# Minibinder design against an ADP-ribosylating transferase

The target is an ADP-ribosylating transferase, and the sequence used may cover just one of its domains.

Target sequence: MVKDWIPISHDNYKQVQGPFYHGTKANLAIGDLLTTGFISHFEDGRILKHIYFSALMEPAVWGAELAMSLSGLEGRGYIYIVEPTGPFEDDPNLTNKRFPGNPTQSYRTCEPLRIVGVVEDWEGHPVELIRGMLDSLEDLKRRGLHVIED

Starting binder, 71 residues: MDELFRRALEGMKEAVKHGDKFAVQYFLSAYFREYKDNKKEYRDKLERLIEFAEENGVDTSAIKARLRKLQ

Co-folded model of the target and the binder:
Amino acid sequence: MVKDWIPISHDNYKQVQGPFYHGTKANLAIGDLLTTGFISHFEDGRILKHIYFSALMEPAVWGAELAMSLSGLEGRGYIYIVEPTGPFEDDPNLTNKRFPGNPTQSYRTCEPLRIVGVVEDWEGHPVELIRGMLDSLEDLKRRGLHVIED
Amino acid sequence: MDELFRRALEGMKEAVKHGDKFAVQYFLSAYFREYKDNKKEYRDKLERLIEFAEENGVDTSAIKARLRKLQ
């Protein structure tokens, strides 16, 4: 089944339908343009060239909660409905070369995302589950397996 | 939703090959959120994913507690 999956690239991205979601610690307004400089300056000590988003809610929930936890902030973060303004592709860290089939419908783009809505009523994860995910990230770091392809 | 199960299971299997427990949990939790919206018709499949995660060293206690609250 995964073998018949067609990767999304800059050649075929227009076939992918929304709505699309982005989870973040940043408090943004409808109409804002989200660029790489606002989200990822200090994640793993480098500036990311891509902005990551998804057609499923769950990646956005993790994005919001993990960003808050890794930044030492109280609160669960924000989830926005977004529109990409240019070409996008599968997130290679969750699809394609590492995890064929794009199980979370995760994408990335070098172009801004336009904020077109706010998801107000969403269920977050229990703190124990978030802590477990943070522990798993520490395990990956200890083994040198934590470096993302950006 | 059967397609989502296959993609989640295949992703989790690949994550195990990489020794990536973060990805195992990430794919499992994505399926759990979809189960909430589609309820009992996916219970057997969710339980199979939980068992797979447990067999490969992922702590599923939080997800199992959430599952009990939905019943």

The site on the target combines helical surfaces around E58, W62 and L129 to R143 with loops that include L94 to T104 and E123 to P126. The starting binder lay across it mainly through helix 2, flanked by helices 1 and 4.

All structures and binding effects described here were computed, not measured. A script chose the edits, and each design was built on the best one so far, called the baseline.

## Design 1

The edits were G to D at position 19, K to S at position 21 and S to K at position 29. The glycine backbone had hydrogen-bonded to target R143, the lysine had grazed S136, and the serine had hydrogen-bonded to E58 and W62.

Against the baseline, predicted binding was far weaker. No reliable pose emerged. Lysine may have been too long for the serine's niche, though the edits could not be separated.

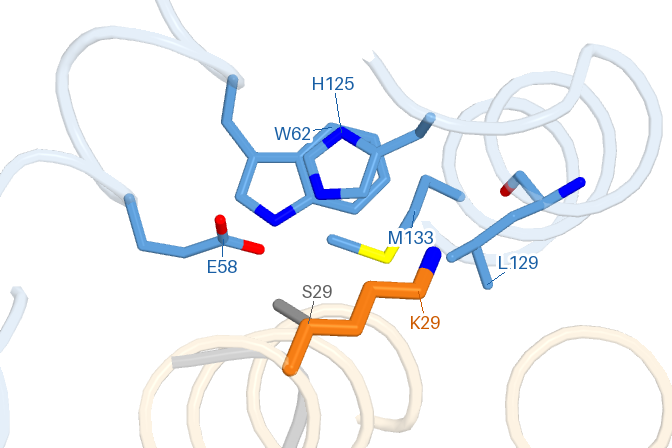
S to K at position 29, overlaid on the earlier pose near target E58 and W62, with the old side chain gray, the new one orange and target residues blue. Dashes in these pictures mark polar contacts in a single prediction; the text counts only contacts that most of the models share.

## Design 2

This design changed G to P at position 19, K to L at position 21 and F to L at position 22. Beside the glycine's bond to target R143 and the lysine's light touch on S136, the phenylalanine had rested on L66, M133, S136 and L137.

The computation gave much weaker binding, and the binder could not be placed with confidence. Proline may have distorted the loop, or leucine may have underfilled the hydrophobic patch.

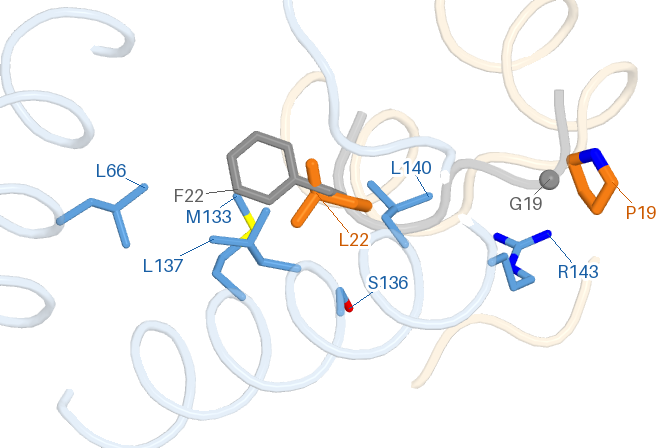
F to L at position 22 and G to P at position 19, with target L66, M133, L137 and R143.

## Design 3

The edits were L to F at position 4, A to T at position 30 and A to I at position 62. The leucine had brushed target L56 and P103, while the alanines had lain against E58 and L129, respectively.

The resulting complex was likely tighter, and it became the baseline. Binder F4 had no steady contact, but T30 reached target T104 as well as E58, and I62 covered P126, E128 and L129. The branched side chains probably filled space left by alanine, although no edit was tested alone.

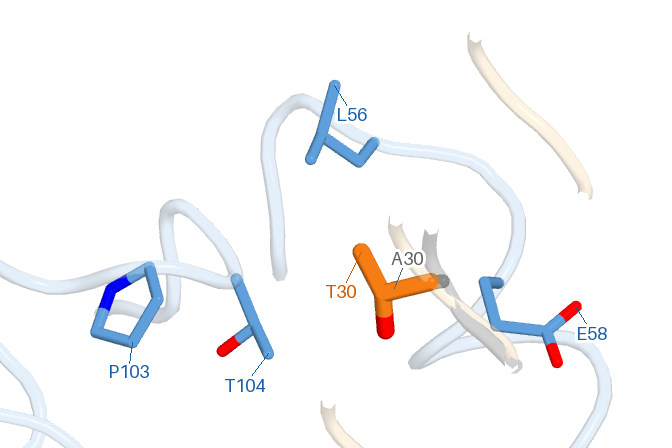
A to T at position 30, near target E58 and T104.

## Design 4

This design changed G to Y at position 19, D to I at position 20 and Y to W at position 26. The loop residues had contacted target R143 and L140, and the tyrosine had sat among P59, W62, L94, T104 and M133.

Relative to the baseline, modelled binding was far weaker, with no dependable pose. Tryptophan may have overfilled the pocket, or the bulkier loop may have lost its shape.

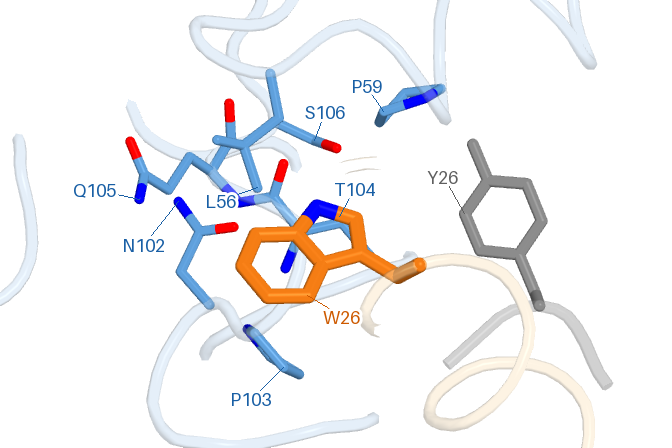
Y to W at position 26, overlaid on the earlier pose near target P59 and T104.

## Design 5

The only edit was D to S at position 20, where the aspartate had leaned on target L140.

Much weaker binding was computed. The binder adopted a different pose, with its new serine hydrogen-bonded to target E58 and W62, previously the partners of binder S29. A side chain of aspartate's size and polarity may help hold the loop in its original arrangement.

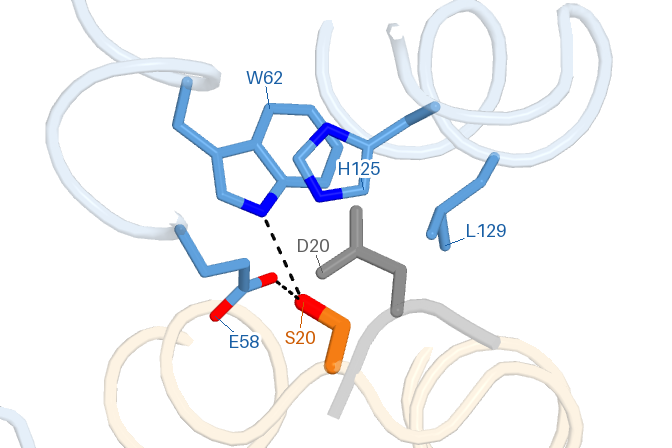
D to S at position 20, with the old binder overlaid on the new pose near target E58 and W62.

## Design 6

The edits were E to R at position 3, R to V at position 7 and I to H at position 62. The glutamate had been close to the like-charged target D4. The arginine had touched P103 and bonded to the G101 backbone, and the isoleucine had covered P126, E128 and L129.

This complex was likely far looser than the baseline, and its pose was uncertain. Valine cannot form a side-chain hydrogen bond and histidine is more polar than isoleucine, which may have outweighed any relief of charge repulsion.

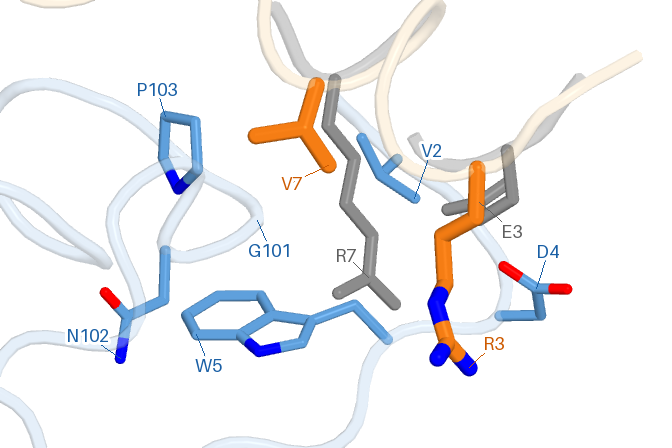
R to V at position 7 and E to R at position 3, overlaid on the earlier pose near target D4, G101 and P103.

## Design 7

This design changed A to F at position 23, S to T at position 29 and R to N at position 33. The alanine had touched target F99, and the serine had bonded to E58 and W62. The arginine had lain against M57, formed a salt bridge with E58 and bonded to the E123 backbone.

Compared with the baseline, predicted binding was far weaker. The pose shifted: binder F23 only skimmed target R98, T29 kept only W62, and N33 scarcely reached E58. Losing the polar bonds to E58 was a plausible cause.

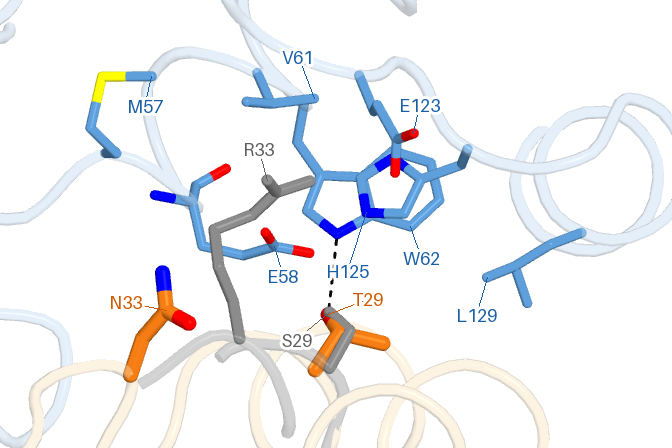
S to T at position 29 and R to N at position 33, with target E58, W62 and E123.

## Design 8

The edit was A to T at position 8, where the alanine had lightly touched target P103.

Tighter binding was computed, and the edit was carried forward. Threonine touched P103 just as lightly, and binder F22 lost a contact with target L140, so the contacts did not explain the gain.

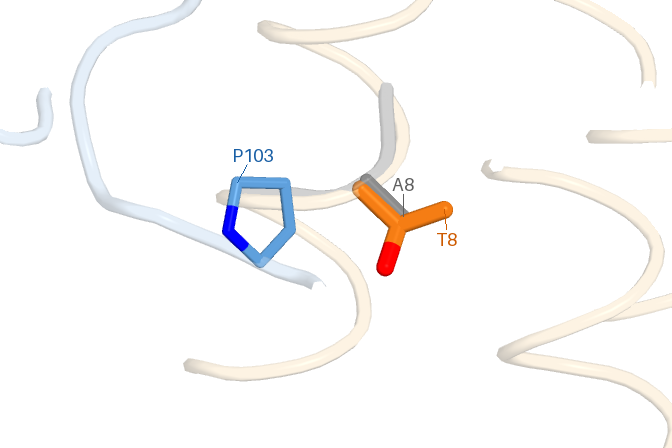
A to T at position 8, beside target P103.

## Design 9

The edit was A to L at position 15. The alanine had rested against target F99.

The complex was likely much looser than the baseline. Leucine reached both R98 and F99, but the pose shifted and binder R7 lost target W5 and G101. The larger side chain probably pushed helix 1 out of place.

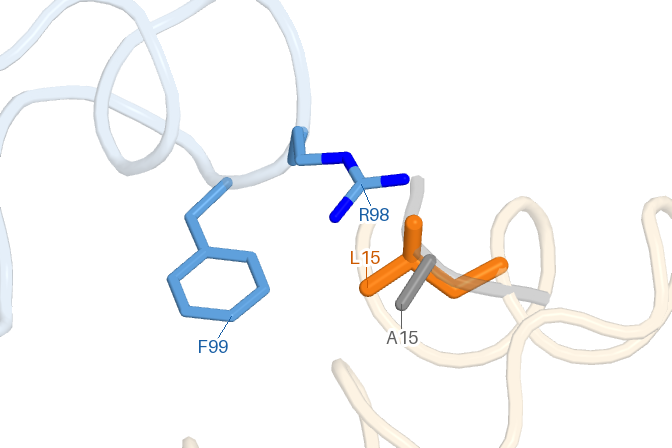
A to L at position 15, with target R98 and F99.

## Design 10

The edits were E to K at position 3, D to M at position 20 and T to F at position 30. The glutamate had no lasting contact, the aspartate had touched target L140, and the threonine had met E58 and T104.

Against the baseline, expected binding was far weaker. Binder K3 stayed free, M20 turned to target F99, and F30 added L56. Meanwhile binder F22 lost target L66, and Q25 lost L129 and M133, suggesting that the added bulk unseated helix 2.

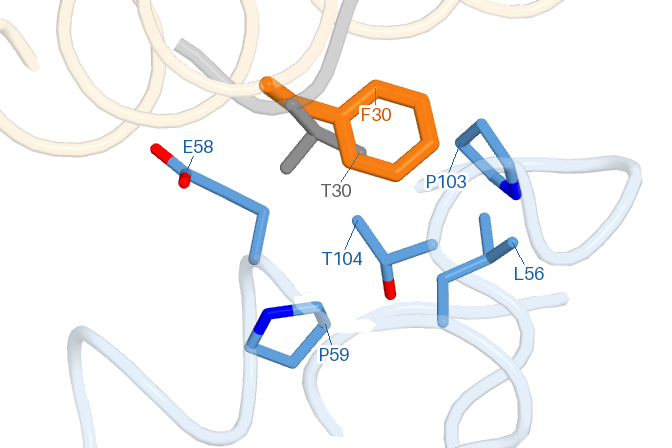
T to F at position 30, near target L56, E58 and T104.

## Design 11

This design changed R to Q at position 7, K to E at position 17 and E to R at position 47. Only the arginine had held steady contacts, touching target W5 and G101 and bonding to the G101 backbone.

The computation gave tighter binding, making this the baseline. Glutamine kept W5 and G101, added P103 and bonded to the N102 backbone instead. Its shorter amide side chain may have suited this loop, though the two charge swaps, still out of contact, could also have contributed.

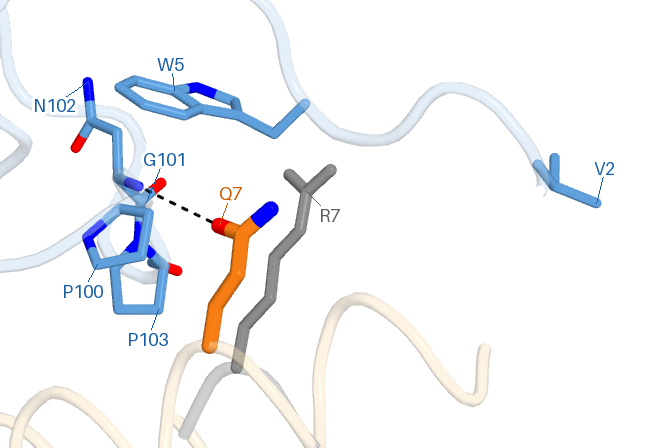
R to Q at position 7, with target W5, G101, N102 and P103.

## Design 12

The edits were E to D at position 3, F to I at position 22 and F to W at position 27. The glutamate had been near target D4. Binder F22 had covered target L66, M133, S136 and L137, and F27 had covered L94, F99, P103 and T104.

The complex was likely looser than the baseline. Binder D3 grazed target K3, W27 kept the same partners, and I22 traded L66 for L140. The binder's loop lost R143 and L140, perhaps because the reshaped hydrophobic face sat differently.

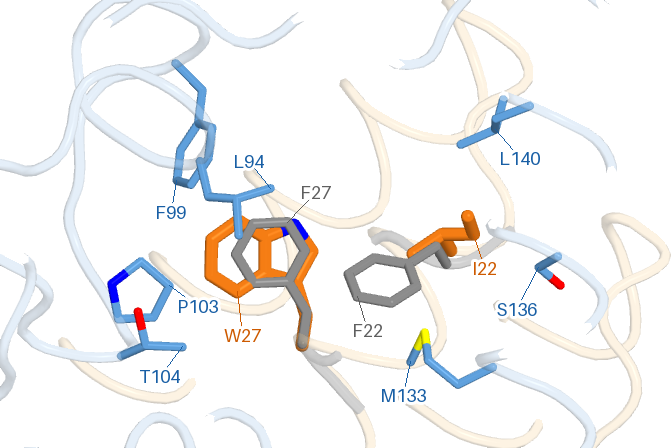
F to W at position 27 and F to I at position 22, with target L94, F99, M133 and L140.

## Design 13

The edit was R to H at position 66, where the arginine had lain against target P126.

Relative to the baseline, predicted binding was weaker. Histidine still touched P126, but binder K36 lost its salt bridge to target E123, and binder F22 lost S136. Arginine's reach or charge may have steadied this edge of the interface.

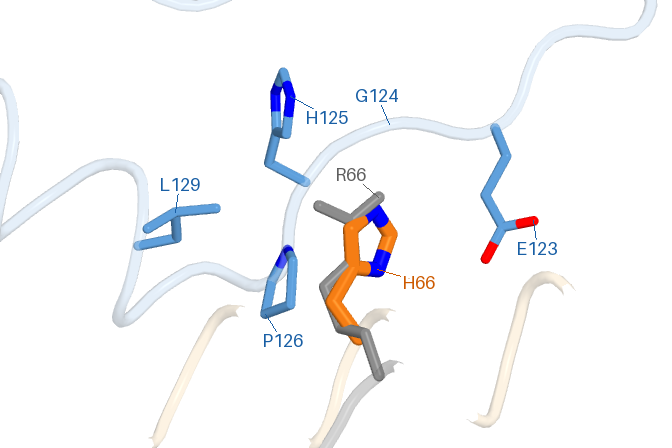
R to H at position 66, near target E123 and P126.

## Design 14

The edit was R to F at position 33. The arginine had touched target M57, paired with E58 and bonded to the E123 backbone.

Weaker binding was computed. Phenylalanine only lay against E58, while binder E34 gained bonds to the backbone of target M57 and E58. These apparently did not make up for losing a positive charge beside acidic residues.

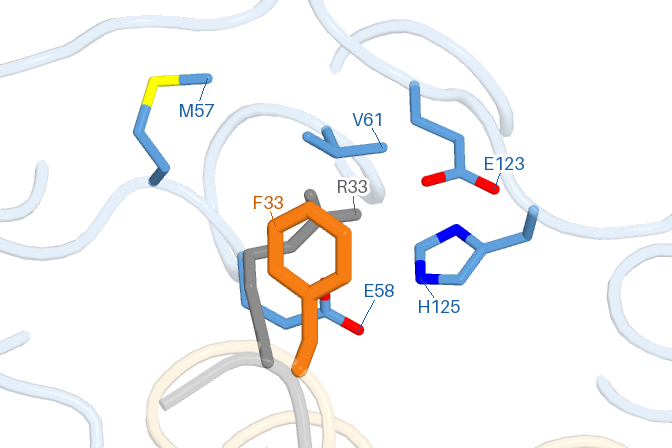
R to F at position 33, with target M57, E58 and E123.

## Design 15

This design changed D to N at position 20, A to K at position 23 and Y to F at position 26. The aspartate had touched target L140, the alanine no longer had a steady partner, and the tyrosine had occupied the pocket by W62.

The complex was likely about as tight as the baseline, which was retained. Binder N20 and F26 kept their predecessors' contacts, suggesting that shape mattered more than the lost charge or hydroxyl. Binder K23 touched target L94 and bonded to the N93 backbone, a gain possibly offset by repulsion from R98.

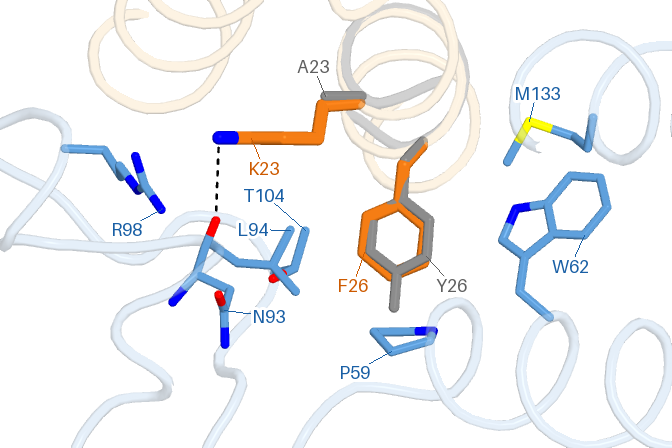
Y to F at position 26 and A to K at position 23, with target W62, N93, L94 and R98.

## Design 16

The edits were R to V at position 6, D to L at position 20 and T to I at position 30. The arginine had bonded to the backbone of target P100, the aspartate had touched L140, and the threonine had met E58 and T104.

Against the baseline, modelled binding was far weaker. Binder V6 had no steady contact, L20 turned to target F99, and I30 added P59. Helix 1 lost contacts with target W5, R98 and F99. The missing hydrogen bond or the altered loop may have been responsible.

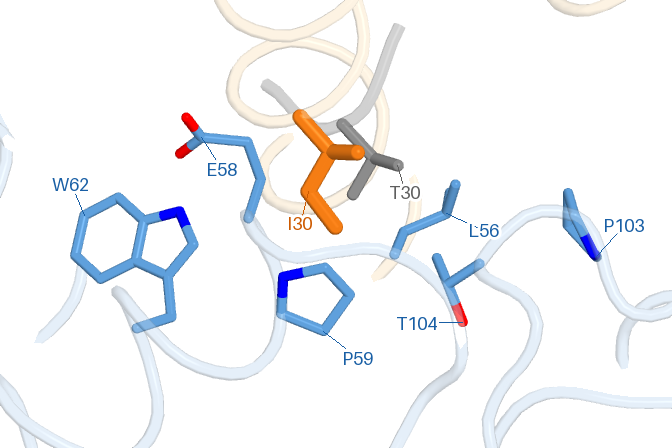
T to I at position 30, near target E58, P59 and T104.

## The final binder

Design 11 was the best overall, combining the edits of designs 3, 8 and 11. Its predicted binding was far stronger than that of the starting binder, and its interface was modelled with confidence.

Final sequence: MDEFFRQTLEGMKEAVEHGDKFAVQYFLSTYFREYKDNKKEYRDKLRRLIEFAEENGVDTSIIKARLRKLQ

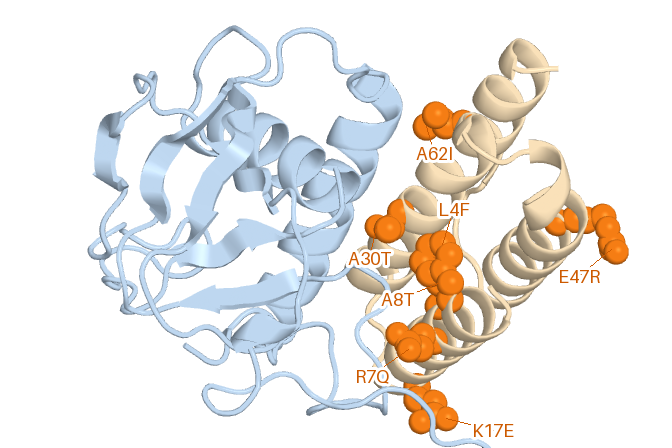
The final complex, with the target pale blue, the binder pale orange and side chains that differ from the start as orange spheres.

## What the target wants

The predictions favored an aromatic core on helix 2. Binder F22 covered the target patch around M133 and L137, Y or F at position 26 filled the pocket by W62, and F27 faced L94 and F99. Beside this core they favored a small hydrogen-bonding serine at position 29 and arginine at position 33, both engaging target E58.

At the edges, the favored binder had glutamine at position 7 against the target loop from G101 to P103, and threonine at positions 8 and 30. Isoleucine at position 62 and arginine at position 66 lay near target P126. Support for positions 7, 30 and 62, as for the core and position 29, came from combined edits.

The predictions argued against leucine in place of alanine at position 15 and against removing either arginine at positions 33 and 66. Every design that replaced G19, enlarged T30 or put anything but D or N at position 20 also had much weaker predicted binding, though most carried other edits.